# A nanobody against a bacterial VRR-NUC protein

The target is a bacterial VRR-NUC domain-containing protein, possibly just one domain of it.

Target sequence: MSVPIIPTEHQEQSLVIQYCNLRKIPIFHIPNGSYKSLTARIKSKKEGLKAGVPDLMIPVAKGNYHGLFIEMKRVKNSKVSVQQLKWIELLNKQGYKAIVCYGSSAAIKEIEEYIKEK

Starting nanobody (VHH, 122 residues): QWQLVESGGGLVQAGGSLRLSCTASGFTVSNYASGWYRQTAGNEREWVAAILPPGRTYYADSVKGRFTISRDNAKNTVYLQMNSLKPEDTAVYYCAAEIRVGGSRFKFKKYWGQGTPVTVSS

Modelled complex:
């Protein structure tokens, strides 16, 4: 019997990855989250982890875009941070498409539209 | 031992219908994204349809409206109902599943069936 009613951001992101793998659409996850311990967080930041970087990248050029970045959010009770908006603005200025998607269904729709562009 | 076995292929006249089955053993198919592909000689496998764990379905433009992917969880089986078949649908049809492996939340391995041939005569 299914228990979850409102998927977590992790669950939504996993569905997007699975869909893209089945479709043979290149996609990878960009680590941008916190680890459990302070020590792990410090190490990750020293290794280049940056707050606000979008969660997913599709390295496929379409039209004038060099690739697609997606910031994944839950359908409800989610907010886009100032750091996330800063990164999205930078990426769009640099010729990437960078968007926020609320839920996996919205993300998959955007990916399908992006991949269909000439 | 994890396996996917396709069945239901054959020869059918254009405009006809055929239902393909893909039965999984060794894992619960509804826990993973799965789908159908097809391949003609000398070409790469072409994605046809997908079904995700929550049950959402997606289709290639070439089959949308004619093909339906579904799943029977009790039988651990994924189906592809193919209606209004065209000679262009002639191919070997494969089912596949993206199965989570190791401890990584983003590490998946694709498992394939052996394929079932479909021929659509004009």
């Amino acid at each position: 019997m299914s228990v979850p009613i409102i998927p977590t951001e992790h669950q939504e992101q996993s569905l997007v990855i699975q869909y893209c793998n089945l479709r043979k659409i290149p996609i990878f996850h960009i680590p941008n989250g916190s680890y459990k311990s302070l020590t792990a967080r410090i190490k990750s930041k020293k290794e280049g982890l940056k707050a606000g970087v979008p969660d997913l990248m599709i390295p496929v050029a379409k039209g004038n875009y060099h690739g697609l970045f997606i910031e994944m959010k839950r359908v409800k009770n989610s907010k886009v941070s100032v750091q996330q908006l800063k990164w999205i603005e930078l990426l769009n200025k640099q010729g990437y498409k960078a968007i926020v998607c609320y839920g996996s269904s919205a993300a998959i729709k955007e990916i399908e539209e992006y991949i269909k562009e000439k | 031992q994890w396996q996917l076995v396709e069945s239901g292929g054959g020869l059918v006249q254009a405009g006809g219908s055929l239902r393909l089955s893909c039965t999984a053993s060794g894992f619960t198919v509804s826990n993973y994204a799965s789908g159908w592909y097809r391949q003609t000689a000398g070409n790469e496998r072409e994605w046809v349809a997908a079904i995700l764990p929550p049950g959402r379905t997606y289709y290639a433009d070439s089959v949308k409206g004619r093909f339906t992917i579904s799943r029977d969880n009790a039988k651990n089986t994924v189906y592809l109902q193919m209606n209004s078949l065209k000679p262009e649908d002639t191919a070997v049809y494969y089912c596949a599943a993206e199965i989570r492996v190791g401890g990584s939340r983003f590490k998946f391995k694709k498992y394939w069936g052996q394929g079932t041939p479909v021929t659509v005569s004009s």

The site is mostly helical. It includes much of the target stretch from H10 to K24, along with H29, S104, S105, I108 and K116. Numbering runs sequentially along each chain and follows no antibody scheme. Every structure and binding outcome here is computed, and none is measured.

Each candidate carries one or two swaps and is compared with the baseline, the best design so far.

## Candidate 1: F106I

The predicted effect of F106I on binding is neutral. In CDR3, F106 rests against target H29, whereas isoleucine finds no steady partner. Binder F108 also loses its packing on target Q18. These contacts appear dispensable here, and the baseline stays.

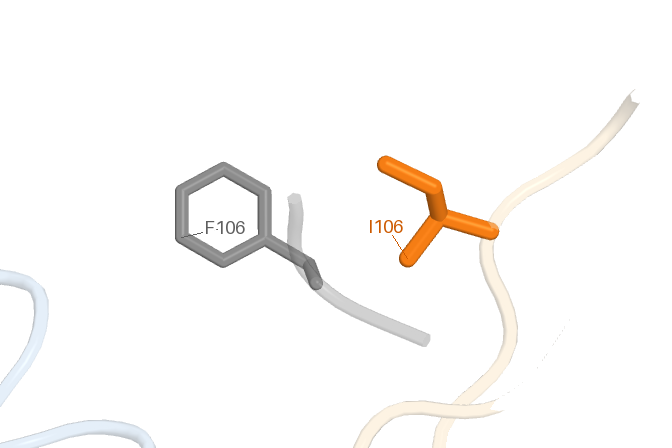
F106I with the old binder laid onto the new pose, old side chain gray and new orange; target residues, blue in close-ups, are too distant to appear. Here and below, any dashes link polar atoms that lie close in one sampled model; only those that persist from model to model count as bonds in the text.

## Candidate 2: A33T and L52Y

If A33T and L52Y are introduced, binding is predicted to weaken sharply. In the baseline, A33 of CDR1 touches target Q18 and L22 and hydrogen-bonds to Q18 through its backbone. L52 of CDR2 lies against target Y19. Both swaps add bulk, so crowding is plausible, but the candidate has no reliable pose and the pair cannot separate their effects.

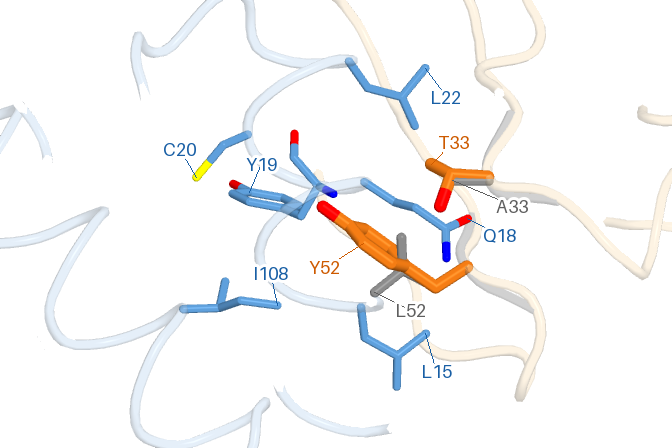
L52Y and A33T laid onto the baseline pose, with target L15, Q18, Y19 and L22.

## Candidate 3: A33Q and F108Y

With A33Q and F108Y, modelled target engagement is greatly reduced. Glutamine puts a long polar chain where alanine meets target Q18 and L22. Tyrosine adds a hydroxyl to the CDR3 ring that covers target I17 and Q18. Either could spoil a close fit, and no dependable complex emerges to show which.

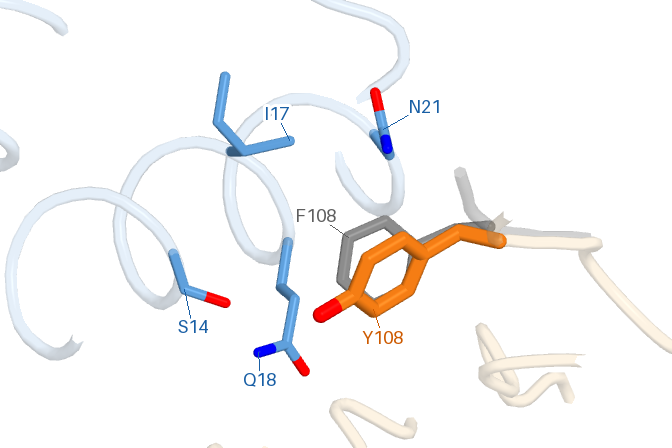
F108Y laid onto the baseline pose, with target S14, I17, Q18 and N21.

## Candidate 4: Y58K and F108Y

The Y58K and F108Y variant is expected to bind far worse. In CDR2, Y58 lies across target Y19 and I108, a hydrophobic surface that probably suits a ring better than a charged lysine. However, the pose is uncertain, and F108Y, shared with the previous candidate, could also be responsible.

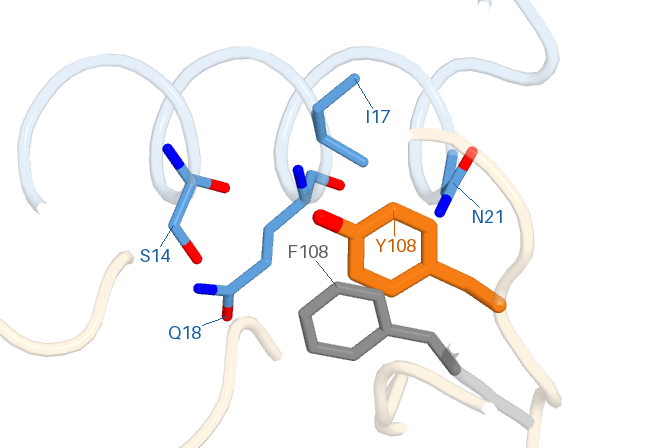
F108Y in this variant, overlaid on the baseline pose beside target S14, I17, Q18 and N21.

## Candidate 5: R56K

Checked computationally, R56K looks like a wash. R56 of CDR2 hydrogen-bonds to target S104 and S105, while lysine only grazes S105. Packing on target L22 also shifts, as binder A33 and E98 lose it and K110 gains it. The serine bonds seem inessential, at least with the positive charge retained. The baseline keeps R56.

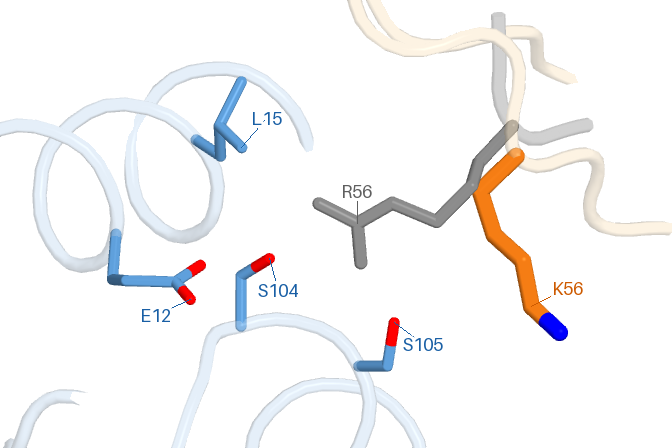
R56K with target E12, L15, S104 and S105.

## Candidate 6: L52D

The predicted effect of L52D is strongly unfavorable. Leucine offers a nonpolar surface to target Y19, and with aspartate the binder cannot be placed confidently. A likely reason is the cost of stripping water from a carboxylate in a hydrophobic patch.

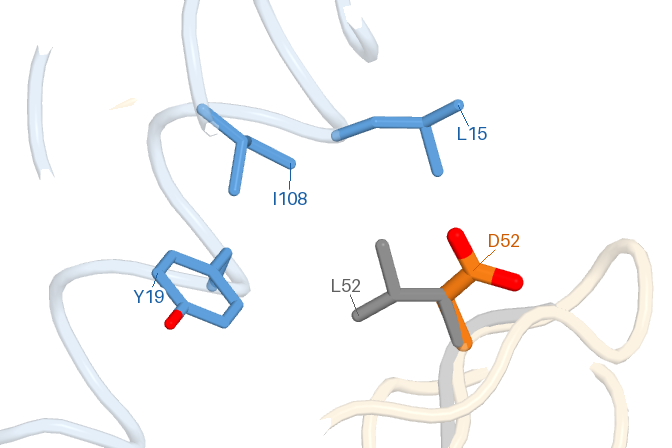
L52D laid onto the baseline pose, with target L15, Y19 and I108.

## Candidate 7: A50Y and K110W

If A50Y and K110W go in together, predicted binding falls steeply. A50 of CDR2 just brushes target L22, and K110 of CDR3 hydrogen-bonds to the backbone of target N21. Two large rings may overfill this region, though neither is tested alone and no convincing pose results.

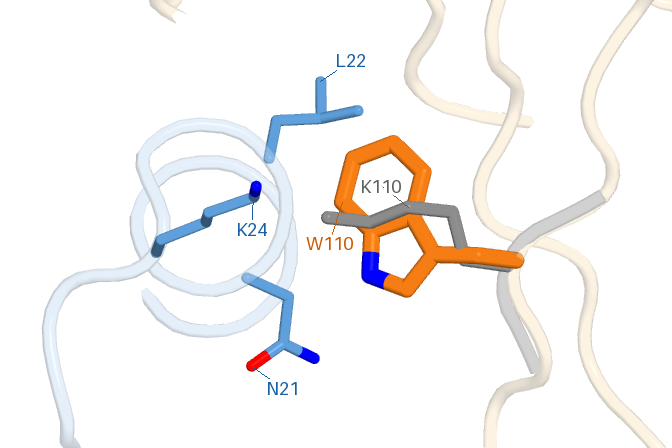
K110W laid onto the baseline pose, with target N21, L22 and K24.

## Candidate 8: L52Y

With L52Y alone, modelled engagement is far below the baseline. Leucine's fit against target Y19 gives way to an unreliable pose, so this swap could by itself account for candidate 2. Since aspartate also fares badly, the position seems to need a hydrophobic side chain of moderate size.

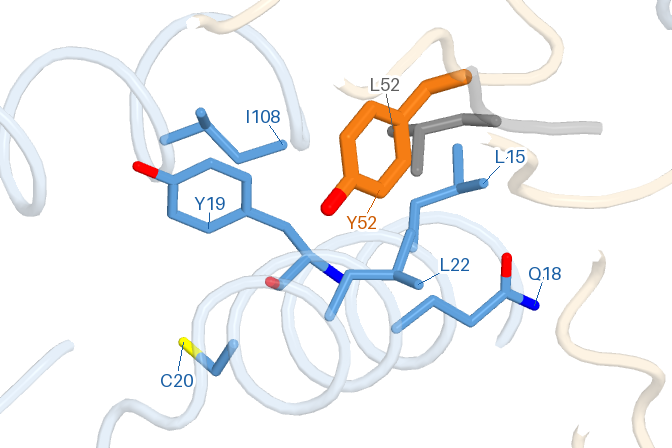
L52Y with target L15, Q18, Y19, L22 and I108.

## Candidate 9: R105Q

The R105Q variant is expected to bind better. At this CDR3 position, both arginine and glutamine lean on target H10, so the contacts do not explain the gain. A shorter, neutral side chain may simply sit more easily beside the histidine. R105Q enters the baseline.

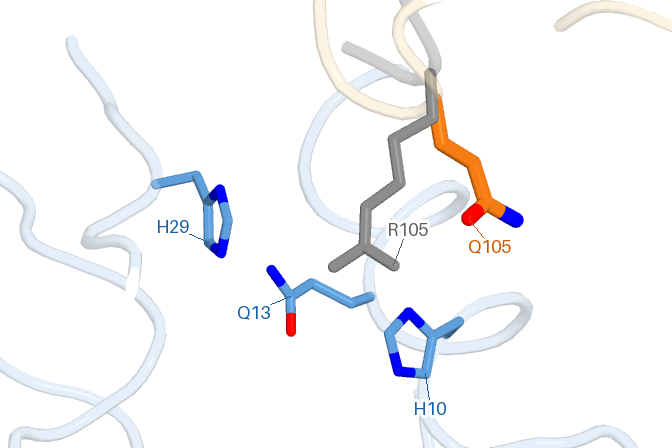
R105Q with target H10, Q13 and H29.

## Candidate 10: A33T and E98V

By computation, A33T with E98V looks like an upgrade. T33 keeps alanine's contacts and adds a side-chain hydrogen bond to target Q18. In CDR3, V98 gives up glutamate's hydrogen bond to target N21 but still packs against N21 and L22, plausibly a better setting for a nonpolar group.

Elsewhere, binder L52 gains contact with target L15, and binder K110 both touches target L22 and bonds to its backbone. This comparison cannot divide the credit, and both swaps are carried forward.

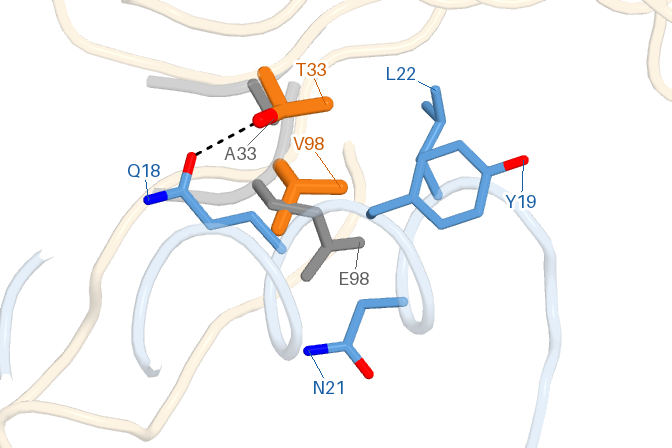
E98V and A33T with target Q18, Y19, N21 and L22.

## Candidate 11: T33V

The predicted effect of T33V is unfavorable. Valine resembles threonine in shape and still meets target Q18 and L22, but the backbone and side-chain hydrogen bonds to Q18 disappear. Binder L52 also loses target L15. This suggests that the hydroxyl matters beyond filling space, and T33 stays.

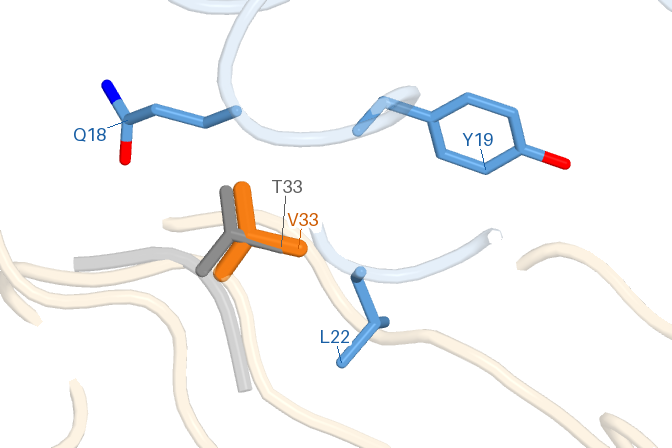
T33V with target Q18, Y19 and L22.

## Candidate 12: V98E

If V98E restores the glutamate, binding is predicted to weaken greatly. A charge replaces the valine that lies on target N21 and L22, and no trustworthy pose remains.

Note that this sequence differs from candidate 9 only by A33T. Glutamate is thus tolerated with A33 but poorly with T33, perhaps because the two positions share limited room around target L22. The value of a swap can depend on its neighbors. The baseline keeps V98.

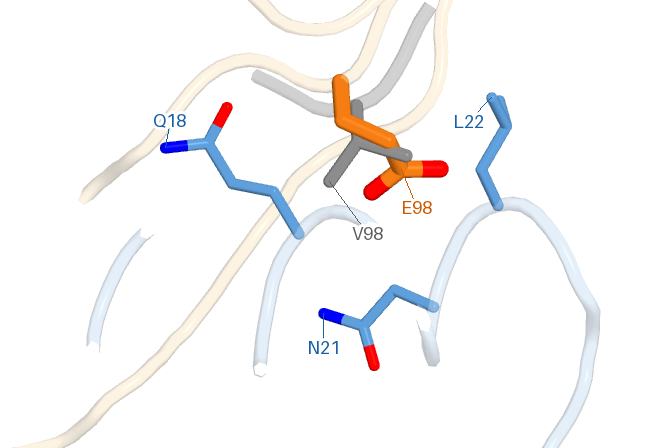
V98E with target Q18, N21 and L22.

## Candidate 13: K110T

With K110T, modelled engagement improves. Lysine bonds to the backbone of target N21 and L22 and packs against L22, but it also holds a positive charge near target K24. Threonine only skims N21, and framework Y37 of the binder loses its packing on L22. Relief of charge repulsion may outweigh these losses. K110T joins the baseline.

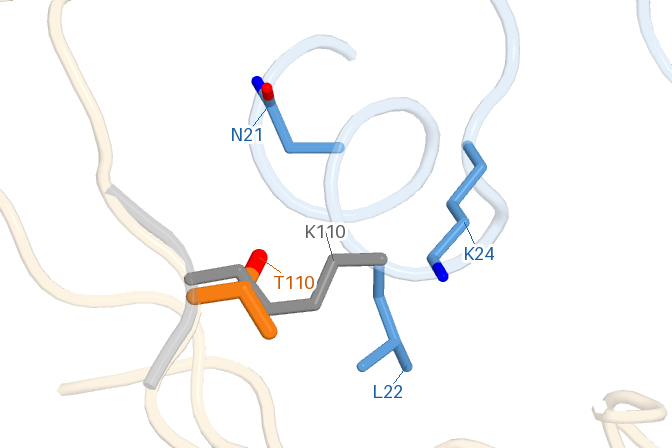
K110T with target N21, L22 and K24.

## Candidate 14: R56L and V98F

The R56L and V98F variant is expected to bind much worse. Leucine removes the charge of R56 and cannot hydrogen-bond to target S104 and S105. Phenylalanine may be too large for valine's place against target Q18, N21 and L22. With two swaps and no credible pose, the cause stays open.

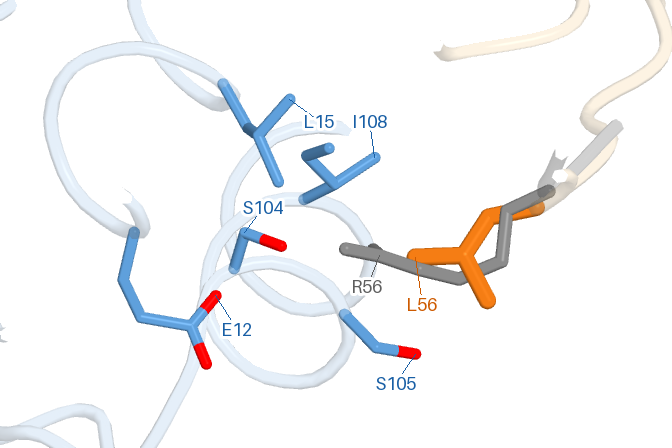
R56L with target E12, L15, S104, S105 and I108.

## Candidate 15: L52G and P54A

In the calculations, L52G with P54A looks like a major downgrade. Both CDR2 residues press on target L15 in the baseline, whereas the candidate has no well-defined placement. Trimming them removes hydrophobic surface and probably loosens the loop, although their separate shares are unknown.

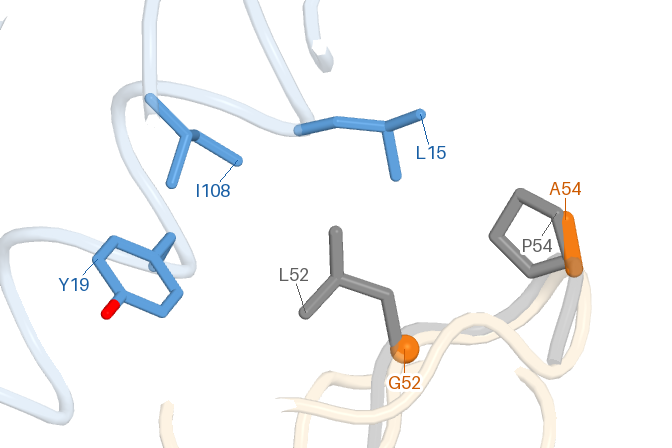
L52G and P54A laid onto the baseline pose, with target L15, Y19 and I108.

## Candidate 16: F108S

The predicted effect of F108S is unfavorable. Serine gains a hydrogen bond to target N21 but loses the ring's packing on target I17 and Q18. A small polar contact apparently cannot replace that broad cover, and the baseline keeps F108.

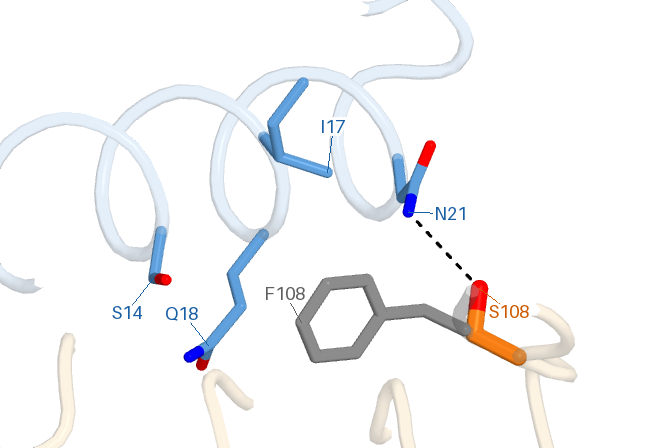
F108S with target S14, I17, Q18 and N21.

## The final design: A33T, E98V, R105Q and K110T

Candidate 13 is the best of the series. Its predicted binding ranks far above that of the start, and its interface is modelled with moderate confidence.

Final sequence: QWQLVESGGGLVQAGGSLRLSCTASGFTVSNYTSGWYRQTAGNEREWVAAILPPGRTYYADSVKGRFTISRDNAKNTVYLQMNSLKPEDTAVYYCAAVIRVGGSQFKFKTYWGQGTPVTVSS

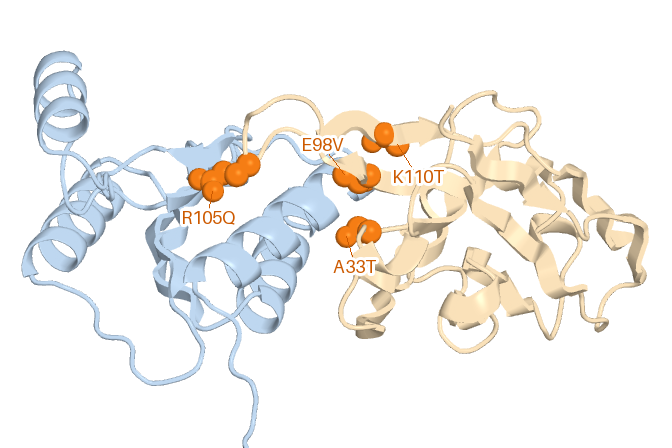
The whole final complex, with the target pale blue, the binder pale orange and side chains that differ from the start as orange spheres.

## What this target wants

The predictions favor compact side chains against target Q18, N21 and L22: a hydrogen-bonding threonine at binder position 33, provided it is paired with valine at 98. Around target L15, Y19 and I108, they favor leucine at binder position 52, accompanied by P53, P54 and Y58, whose individual roles are untested.

In CDR3, the predictions prefer phenylalanine at 108 over target I17 and Q18, neutral glutamine at 105 beside target H10, and threonine over lysine at 110 near target K24. Binder positions 56 and 106 look more tolerant, accepting lysine and isoleucine respectively in the starting design. The framework adds unvaried contacts, with Y37 bonding to the backbone of target L22, W47 and W112 resting on target R23 and K24, and D61 forming a salt bridge with target K116.

The predictions argue against aspartate or tyrosine at binder position 52, glutamate at 98 alongside T33, losing the hydroxyl of T33, and trading the ring at 108 for a small polar side chain.